# Reshaping a minibinder against ATG10

The target, ubiquitin-like-conjugating enzyme ATG10 from Bursaphelenchus (possibly one domain of it): MKFSEEKFNHDLVEFVRKYNTSHDDNFKLILAPENPSALQSRTHSAELRTFLPLNSTPCVRLLSIVYNKIYGCPQLFFNFYSENGQLIVIDKIRQALMTPDNENFWSFISQNEHPDKGIAFYNIHPCKTVEFFDELEENVDSNTILYWLSVFGAFLGLNLEAIAS

The starting design, a 77-residue minibinder: MSKKDKFIEEVLKDLAEQNSIFLKILEKYRNGEDLDEEEEEFLEKLIKEQLKNKNLQTRIIGKLIKIIFEKIIARRQ

In silico complex, binder last:
Amino acid sequence: MKFSEEKFNHDLVEFVRKYNTSHDDNFKLILAPENPSALQSRTHSAELRTFLPLNSTPCVRLLSIVYNKIYGCPQLFFNFYSENGQLIVIDKIRQALMTPDNENFWSFISQNEHPDKGIAFYNIHPCKTVEFFDELEENVDSNTILYWLSVFGAFLGLNLEAIAS
Amino acid sequence: MSKKDKFIEEVLKDLAEQNSIFLKILEKYRNGEDLDEEEEEFLEKLIKEQLKNKNLQTRIIGKLIKIIFEKIIARRQ
Repeated sequence: MKFSEEKFNHDLVEFVRKYNTSHDDNFKLILAPENPSALQSRTHSAELRTFLPLNSTPCVRLLSIVYNKIYGCPQLFFNFYSENGQLIVIDKIRQALMTPDNENFWSFISQNEHPDKGIAFYNIHPCKTVEFFDELEENVDSNTILYWLSVFGAFLGLNLEAIAS
Repeated sequence: MSKKDKFIEEVLKDLAEQNSIFLKILEKYRNGEDLDEEEEEFLEKLIKEQLKNKNLQTRIIGKLIKIIFEKIIARRQ
């Protein structure tokens, strides 16, 4: 099943507010235009820039949450950059993160042009996200962005613990 | 590395392990597979533990595992 654009916008704004209240790093919420043209997005997006160590080396993690109209679901784009601004390749990200090896998660990572930034970002293929929501849709009655990122964000080191307290 | 940073890393590692379990059980469900006795007992204990956790994210993962676990069990009928 697909998320409506209206539900995505509502859940994203609510999630960002809760996250930003509880964390030192903050999502930047990017609002859709009030009167979008036929070619402009009707959905908000959000991005989070976090400075963190990756295998004891400082880096920048950039996360971007957008709506994918083709699949009707949220899509998570991400890149990690060294202090020098160089892109850290996916194999090094996987190797350095403190997550269990999970072939299914990493096998669904691809690299595509970010719809707003026009440069290549890693992303979780939308088919995996659709599979997640198809099986859980009627049994999930809270913020769907929170549930989605609770599953997929942890593999990228995203800590949502502070929202829970 | 501070004590706080080490604690957070351990929590993230545990969450990632639990997410891996969820994705595996979801795959088994989609493939029409059943659980063996050891898997069933393990998951029952894990679900109980996670649903009691103080951390909301851990409880969310436990709820998701429980949903798929119950779907697999119900299919036996």

All structures and effects on binding here are computed predictions, with nothing measured in a laboratory.

The target site is a hydrophobic patch that includes Phe132, Leu136, Tyr147, Val151 and Phe155, bordered by acidic residues such as Glu131, Glu135 and Glu161. The binder covers it mainly with helices 2 and 4. Each trial is compared with the working design, the best found up to that point.

## Trial 1: Ser20Glu

Ser20Glu, in helix 2, leaves the modelled interface about as good as before. Serine donates or accepts a hydrogen bond with target Asn102, whereas the longer glutamate only rests against that residue. The bond appears dispensable, but the exchange brings no advantage and is not kept.

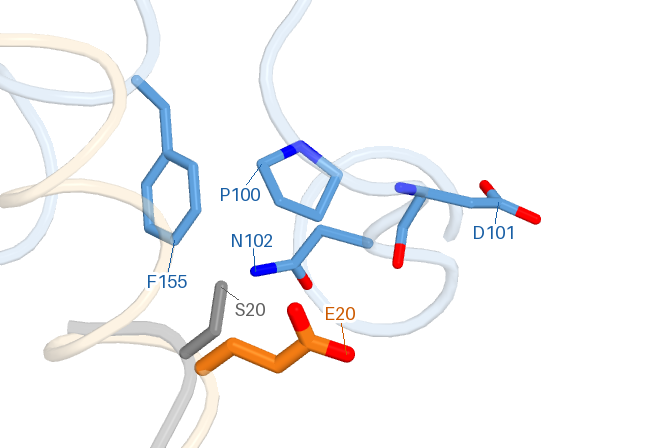
Ser20Glu near target Asp101, Asn102 and Phe155, with the old side chain gray, the new one orange and target residues blue. These views use one predicted model apiece and draw its polar contacts as dashes; some don't hold up in repeat predictions, and the text doesn't count them.

## Trial 2: Ile8Met and Leu26His

With Ile8Met in helix 1 and Leu26His in helix 2, the modelled interface holds level. Met8 settles against target Asn159, which isoleucine only grazed. His26 keeps leucine's contact with target Glu135, adds a hydrogen bond to it and reaches Glu131. Binder Ile67 and Ile68 lose their packing on target Leu136, however, perhaps cancelling these gains. Neither replacement is retained.

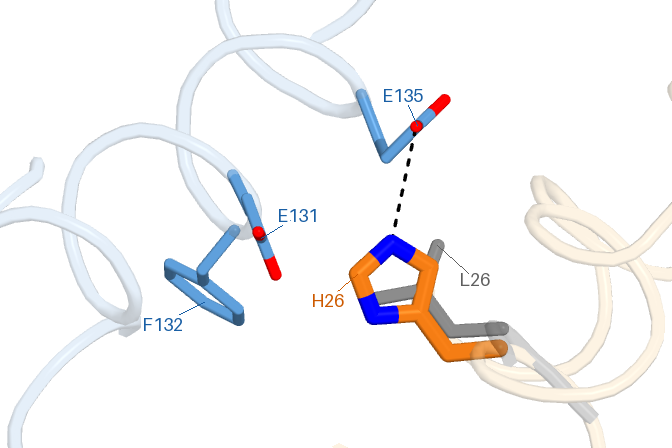
Leu26His beside target Glu131, Phe132 and Glu135.

## Trial 3: Leu64Val

Leu64Val makes little difference to the modelled interface. From helix 4, leucine touches target Phe132, Leu136 and Tyr147, while the shorter valine reaches only Leu136. A smaller hydrophobic side chain seems tolerable here, but the working design keeps leucine.

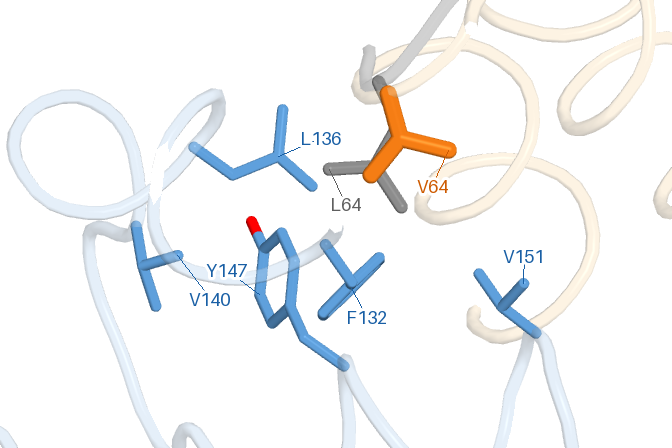
Leu64Val among target Phe132, Leu136 and Tyr147.

## Trial 4: Arg30Lys

The modelled interface is essentially unchanged by Arg30Lys in helix 2. Lysine still lies against target Glu131 and Glu135, though without arginine's salt bridge to Glu135. Keeping a positive charge near these acids may be enough. Arginine stays.

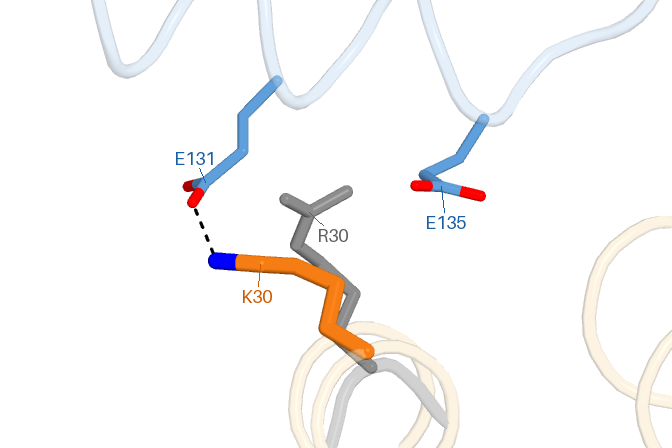
Arg30Lys facing target Glu131 and Glu135.

## Trial 5: Glu9Lys and Ile67Lys

When Glu9Lys and Ile67Lys are made together, the modelled interface deteriorates sharply, and the binder has no reliable placement. Glu9, in helix 1, only brushed target Met98, while Ile67, in helix 4, lay against target Leu136 and Asn139. A charge beside that leucine could be costly, but this trial cannot separate the two replacements. Both are dropped.

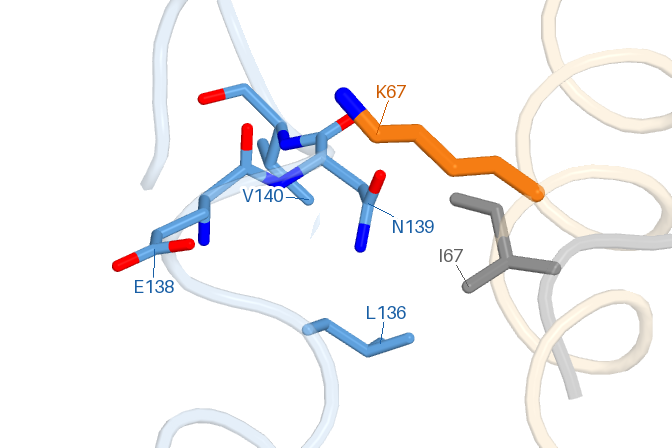
Ile67Lys overlaid on the working design's pose, near target Leu136 and Asn139.

## Trial 6: Lys71Arg

Lys71Arg causes the modelled interface to deteriorate severely, leaving the binding pose uncertain. This helix 4 lysine makes only glancing contact with target Glu135 and Asn139, and arginine preserves its charge. The contacts do not explain so large a loss. Lysine remains.

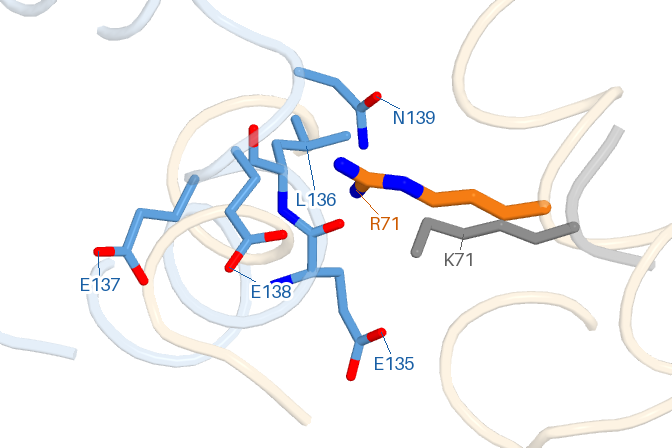
Lys71Arg superimposed on the working design's pose, near target Glu135, Glu137 and Asn139.

## Trial 7: Leu56Pro

The modelled interface improves with Leu56Pro. At the start of helix 4, leucine touched target Leu146 and Ala164; proline lies against Glu161, Ala164 and Ser165. Elsewhere, binder Ala16 gains contact with target Phe155, and binder Leu23 with target Phe152. Proline suits the first turn of a helix, where its missing backbone NH costs little, so it may steady this end and subtly reseat the binder. Pro56 joins the working design.

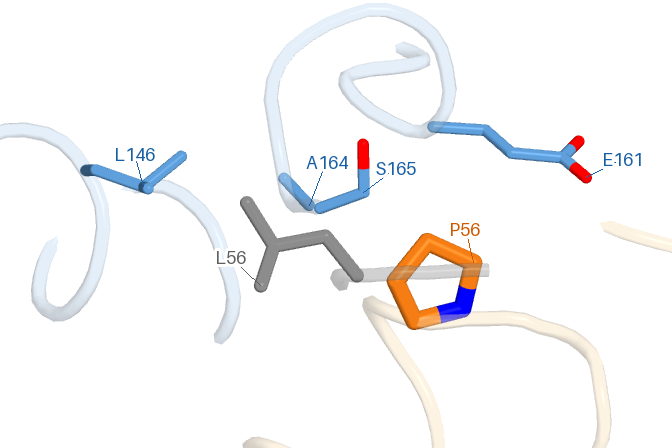
Leu56Pro with target Leu146, Glu161, Ala164 and Ser165.

## Trial 8: Glu17Ala and Leu23Gly

Combining Glu17Ala and Leu23Gly in helix 2 makes the modelled interface deteriorate greatly, with no trustworthy pose. Glu17 rested on target Pro100, and Leu23 sat among target Phe105, Phe108, Phe152 and Phe155. Glycine offers this aromatic cluster no side chain and tends to loosen helices. That is a plausible cause, although neither replacement is tested alone. The pair is discarded.

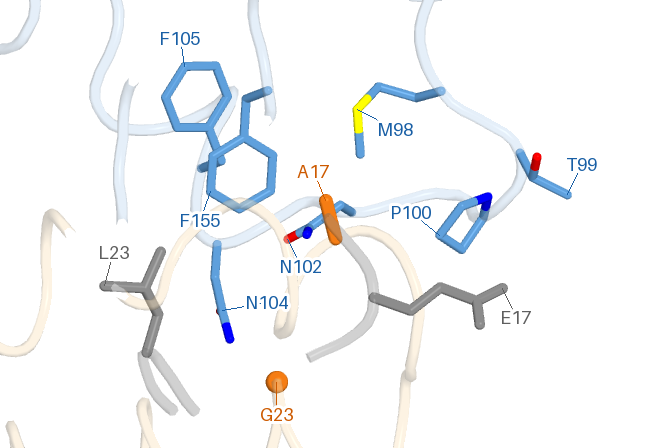
Leu23Gly and Glu17Ala laid onto the working design's pose, near target Pro100, Phe105 and Phe155.

## Trial 9: Ile67Lys

Under Ile67Lys alone, the modelled interface deteriorates drastically and the pose becomes unreliable. This replacement could therefore account for trial 5 without Glu9Lys. In the current working design, Ile67 only skims target Glu135 and Leu136, so lost packing is an incomplete explanation; the charge may be unwelcome at the hydrophobic patch's edge. Isoleucine stays.

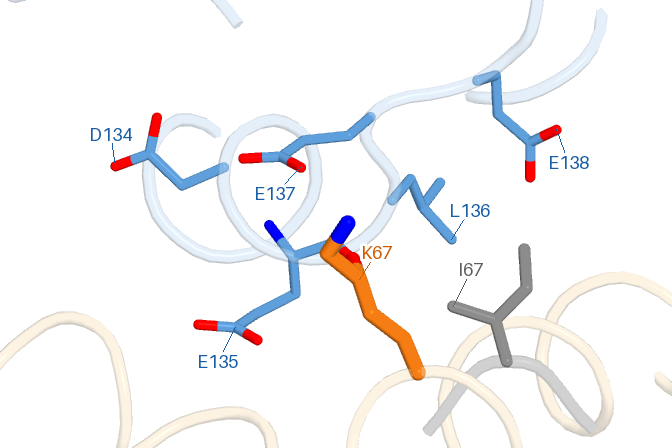
Ile67Lys near target Glu135, Leu136 and Glu137.

## Trial 10: Asn55Arg and Leu64Phe

The modelled interface deteriorates heavily with Asn55Arg and Leu64Phe, and no dependable pose emerges. Asn55, in the loop before helix 4, touched target Glu161, while Leu64 fitted against target Phe132, Leu136 and Tyr147. Since valine was tolerated at 64, a rigid ring may be too bulky, but Arg55 could also be responsible. Neither is carried forward.

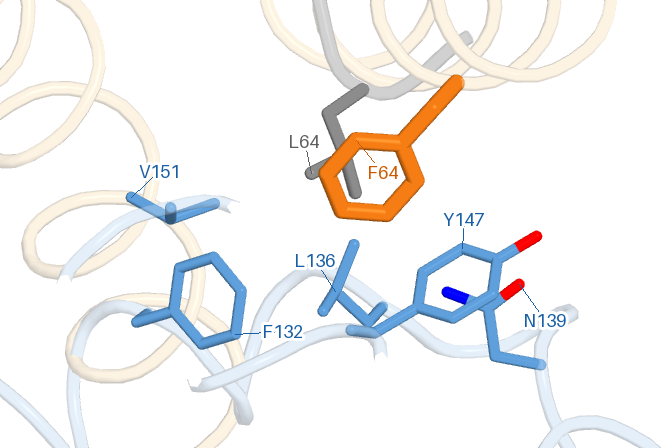
Leu64Phe overlaid on the working design's pose, among target Phe132, Leu136 and Tyr147.

## Trial 11: Glu27Gln

After Glu27Gln, the modelled interface deteriorates markedly, and the binder's position is in doubt. This helix 2 glutamate hydrogen-bonded to target Asn104 in the starting design but now scarcely reaches it. Glutamine has a similar shape without the charge, and the contacts offer no clear reason for the loss. Glutamate is retained.

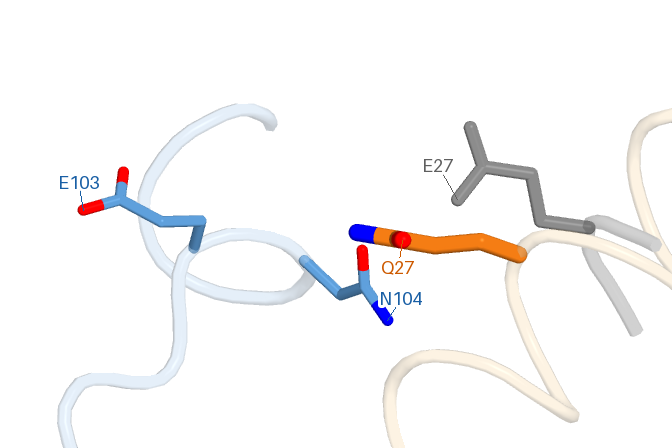
Glu27Gln placed on the working design's pose, beside target Glu103 and Asn104.

## Trial 12: Asn19Ala and Ser20Glu

With Asn19Ala and Ser20Glu in helix 2, the modelled interface improves greatly. Ala19 gives up asparagine's hydrogen bonds to the backbone of target Ser150 and Val151 but still packs against Val151 and Phe155. Binder Gln57 now bonds to that Ser150 backbone instead. Glu20 trades serine's bond to target Asn102 for packing along Asp101, Asn102 and Phe155, despite sharing Asp101's negative charge.

Small, helix-favoring alanine may sit more comfortably on this hydrophobic surface. Ser20Glu alone was neutral in trial 1, which points toward Ala19 or the combination, but that trial preceded Pro56 and alanine is never tested alone. Both replacements enter the working design.

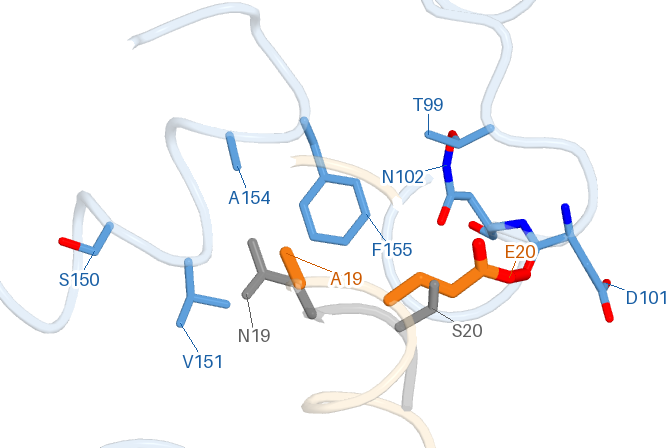
Ser20Glu and Asn19Ala with target Asp101, Asn102, Ser150, Val151 and Phe155.

## Trial 13: Leu15Pro

Leu15Pro improves the modelled interface. Early in helix 2, leucine lay at the fringe of target Ala154 and Asn159, and proline only grazes Ala154. Farther along, binder Arg30 regains a salt bridge with target Glu131 that was lost in trial 12. With so little direct contact, proline may act by shaping the start of the helix. It is kept.

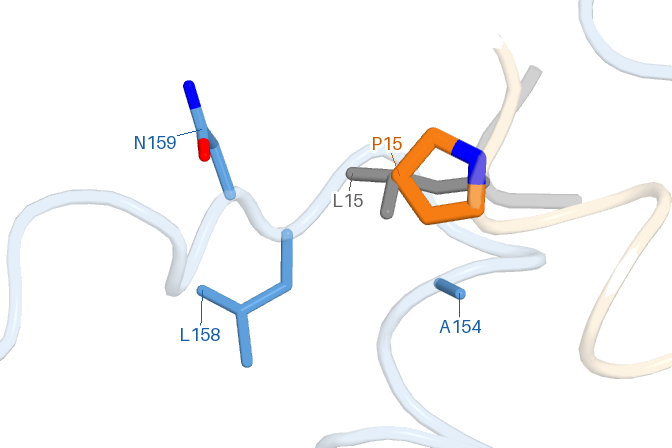
Leu15Pro near target Ala154, Leu158 and Asn159.

## Trial 14: Lys24Gln

Lys24Gln has no appreciable effect on the modelled interface. Both side chains only brush target Asp101 and Asn104 from helix 2, suggesting that the positive charge contributes little here. The working design keeps lysine.

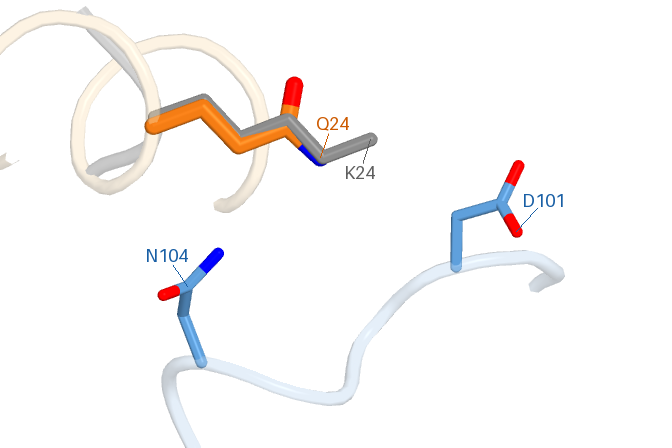
Lys24Gln beside target Asp101 and Asn104.

## Trial 15: Phe22Leu

The modelled interface stays about even with Phe22Leu in helix 2. Leucine keeps phenylalanine's contact with target Val151 but loses Phe132. Meanwhile, binder Ile68 gains packing on target Leu136, and binder Lys71 a salt bridge with target Glu135, possibly compensating. The replacement is not adopted.

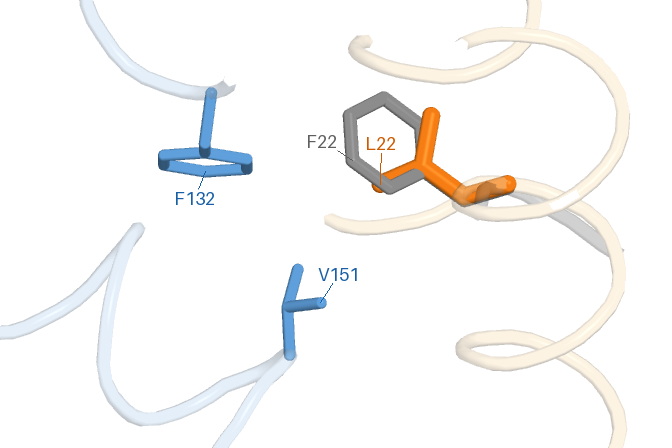
Phe22Leu with target Phe132 and Val151.

## The resulting design

The best design overall carries Leu15Pro, Asn19Ala, Ser20Glu and Leu56Pro: MSKKDKFIEEVLKDPAEQAEIFLKILEKYRNGEDLDEEEEEFLEKLIKEQLKNKNPQTRIIGKLIKIIFEKIIARRQ

Its modelled interface is far better than the starting one, and its pose is predicted with confidence.

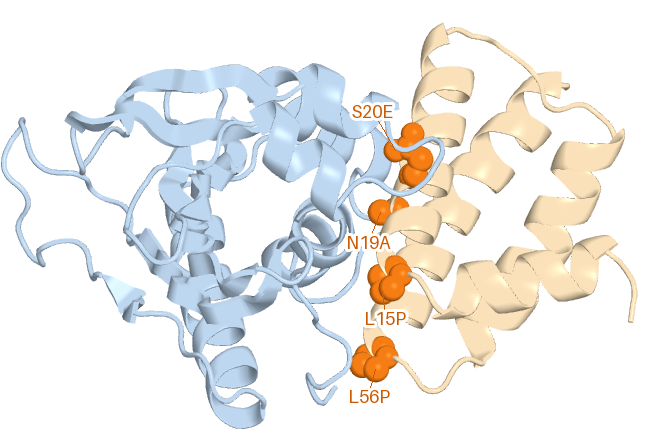
The final complex, with the target pale blue, the binder pale orange and side chains that differ from the start as orange spheres.

## What this target wants from a binder

The predictions favor a hydrophobic core built from two helices. On helix 2, binder Ala16, Ala19, Phe22 and Leu23 cover target Val151 and the surrounding phenylalanines. On helix 4, binder Ile60, Leu64 and Ile67 cover target Leu146, Tyr147, Phe132 and Leu136. Somewhat smaller hydrophobic side chains are tolerated at 22 and 64.

Around this core, the favored design has Gln57 bonding to the target backbone at Ser150 and Leu160, and Glu20, paired with Ala19, bonding to the backbone of target Asn104. Positive side chains meet the acidic rim: Arg30 pairs with target Glu131 and Glu135, and Lys71 with target Glu137. Proline is favored at binder positions 15 and 56, near the helix starts.

The predictions argue against lysine at 67, arginine at 71 and glutamine at 27, so even conservative replacements at the margins deserve care. Glycine at 23 and phenylalanine at 64 are also suspect, though each is seen only alongside another replacement.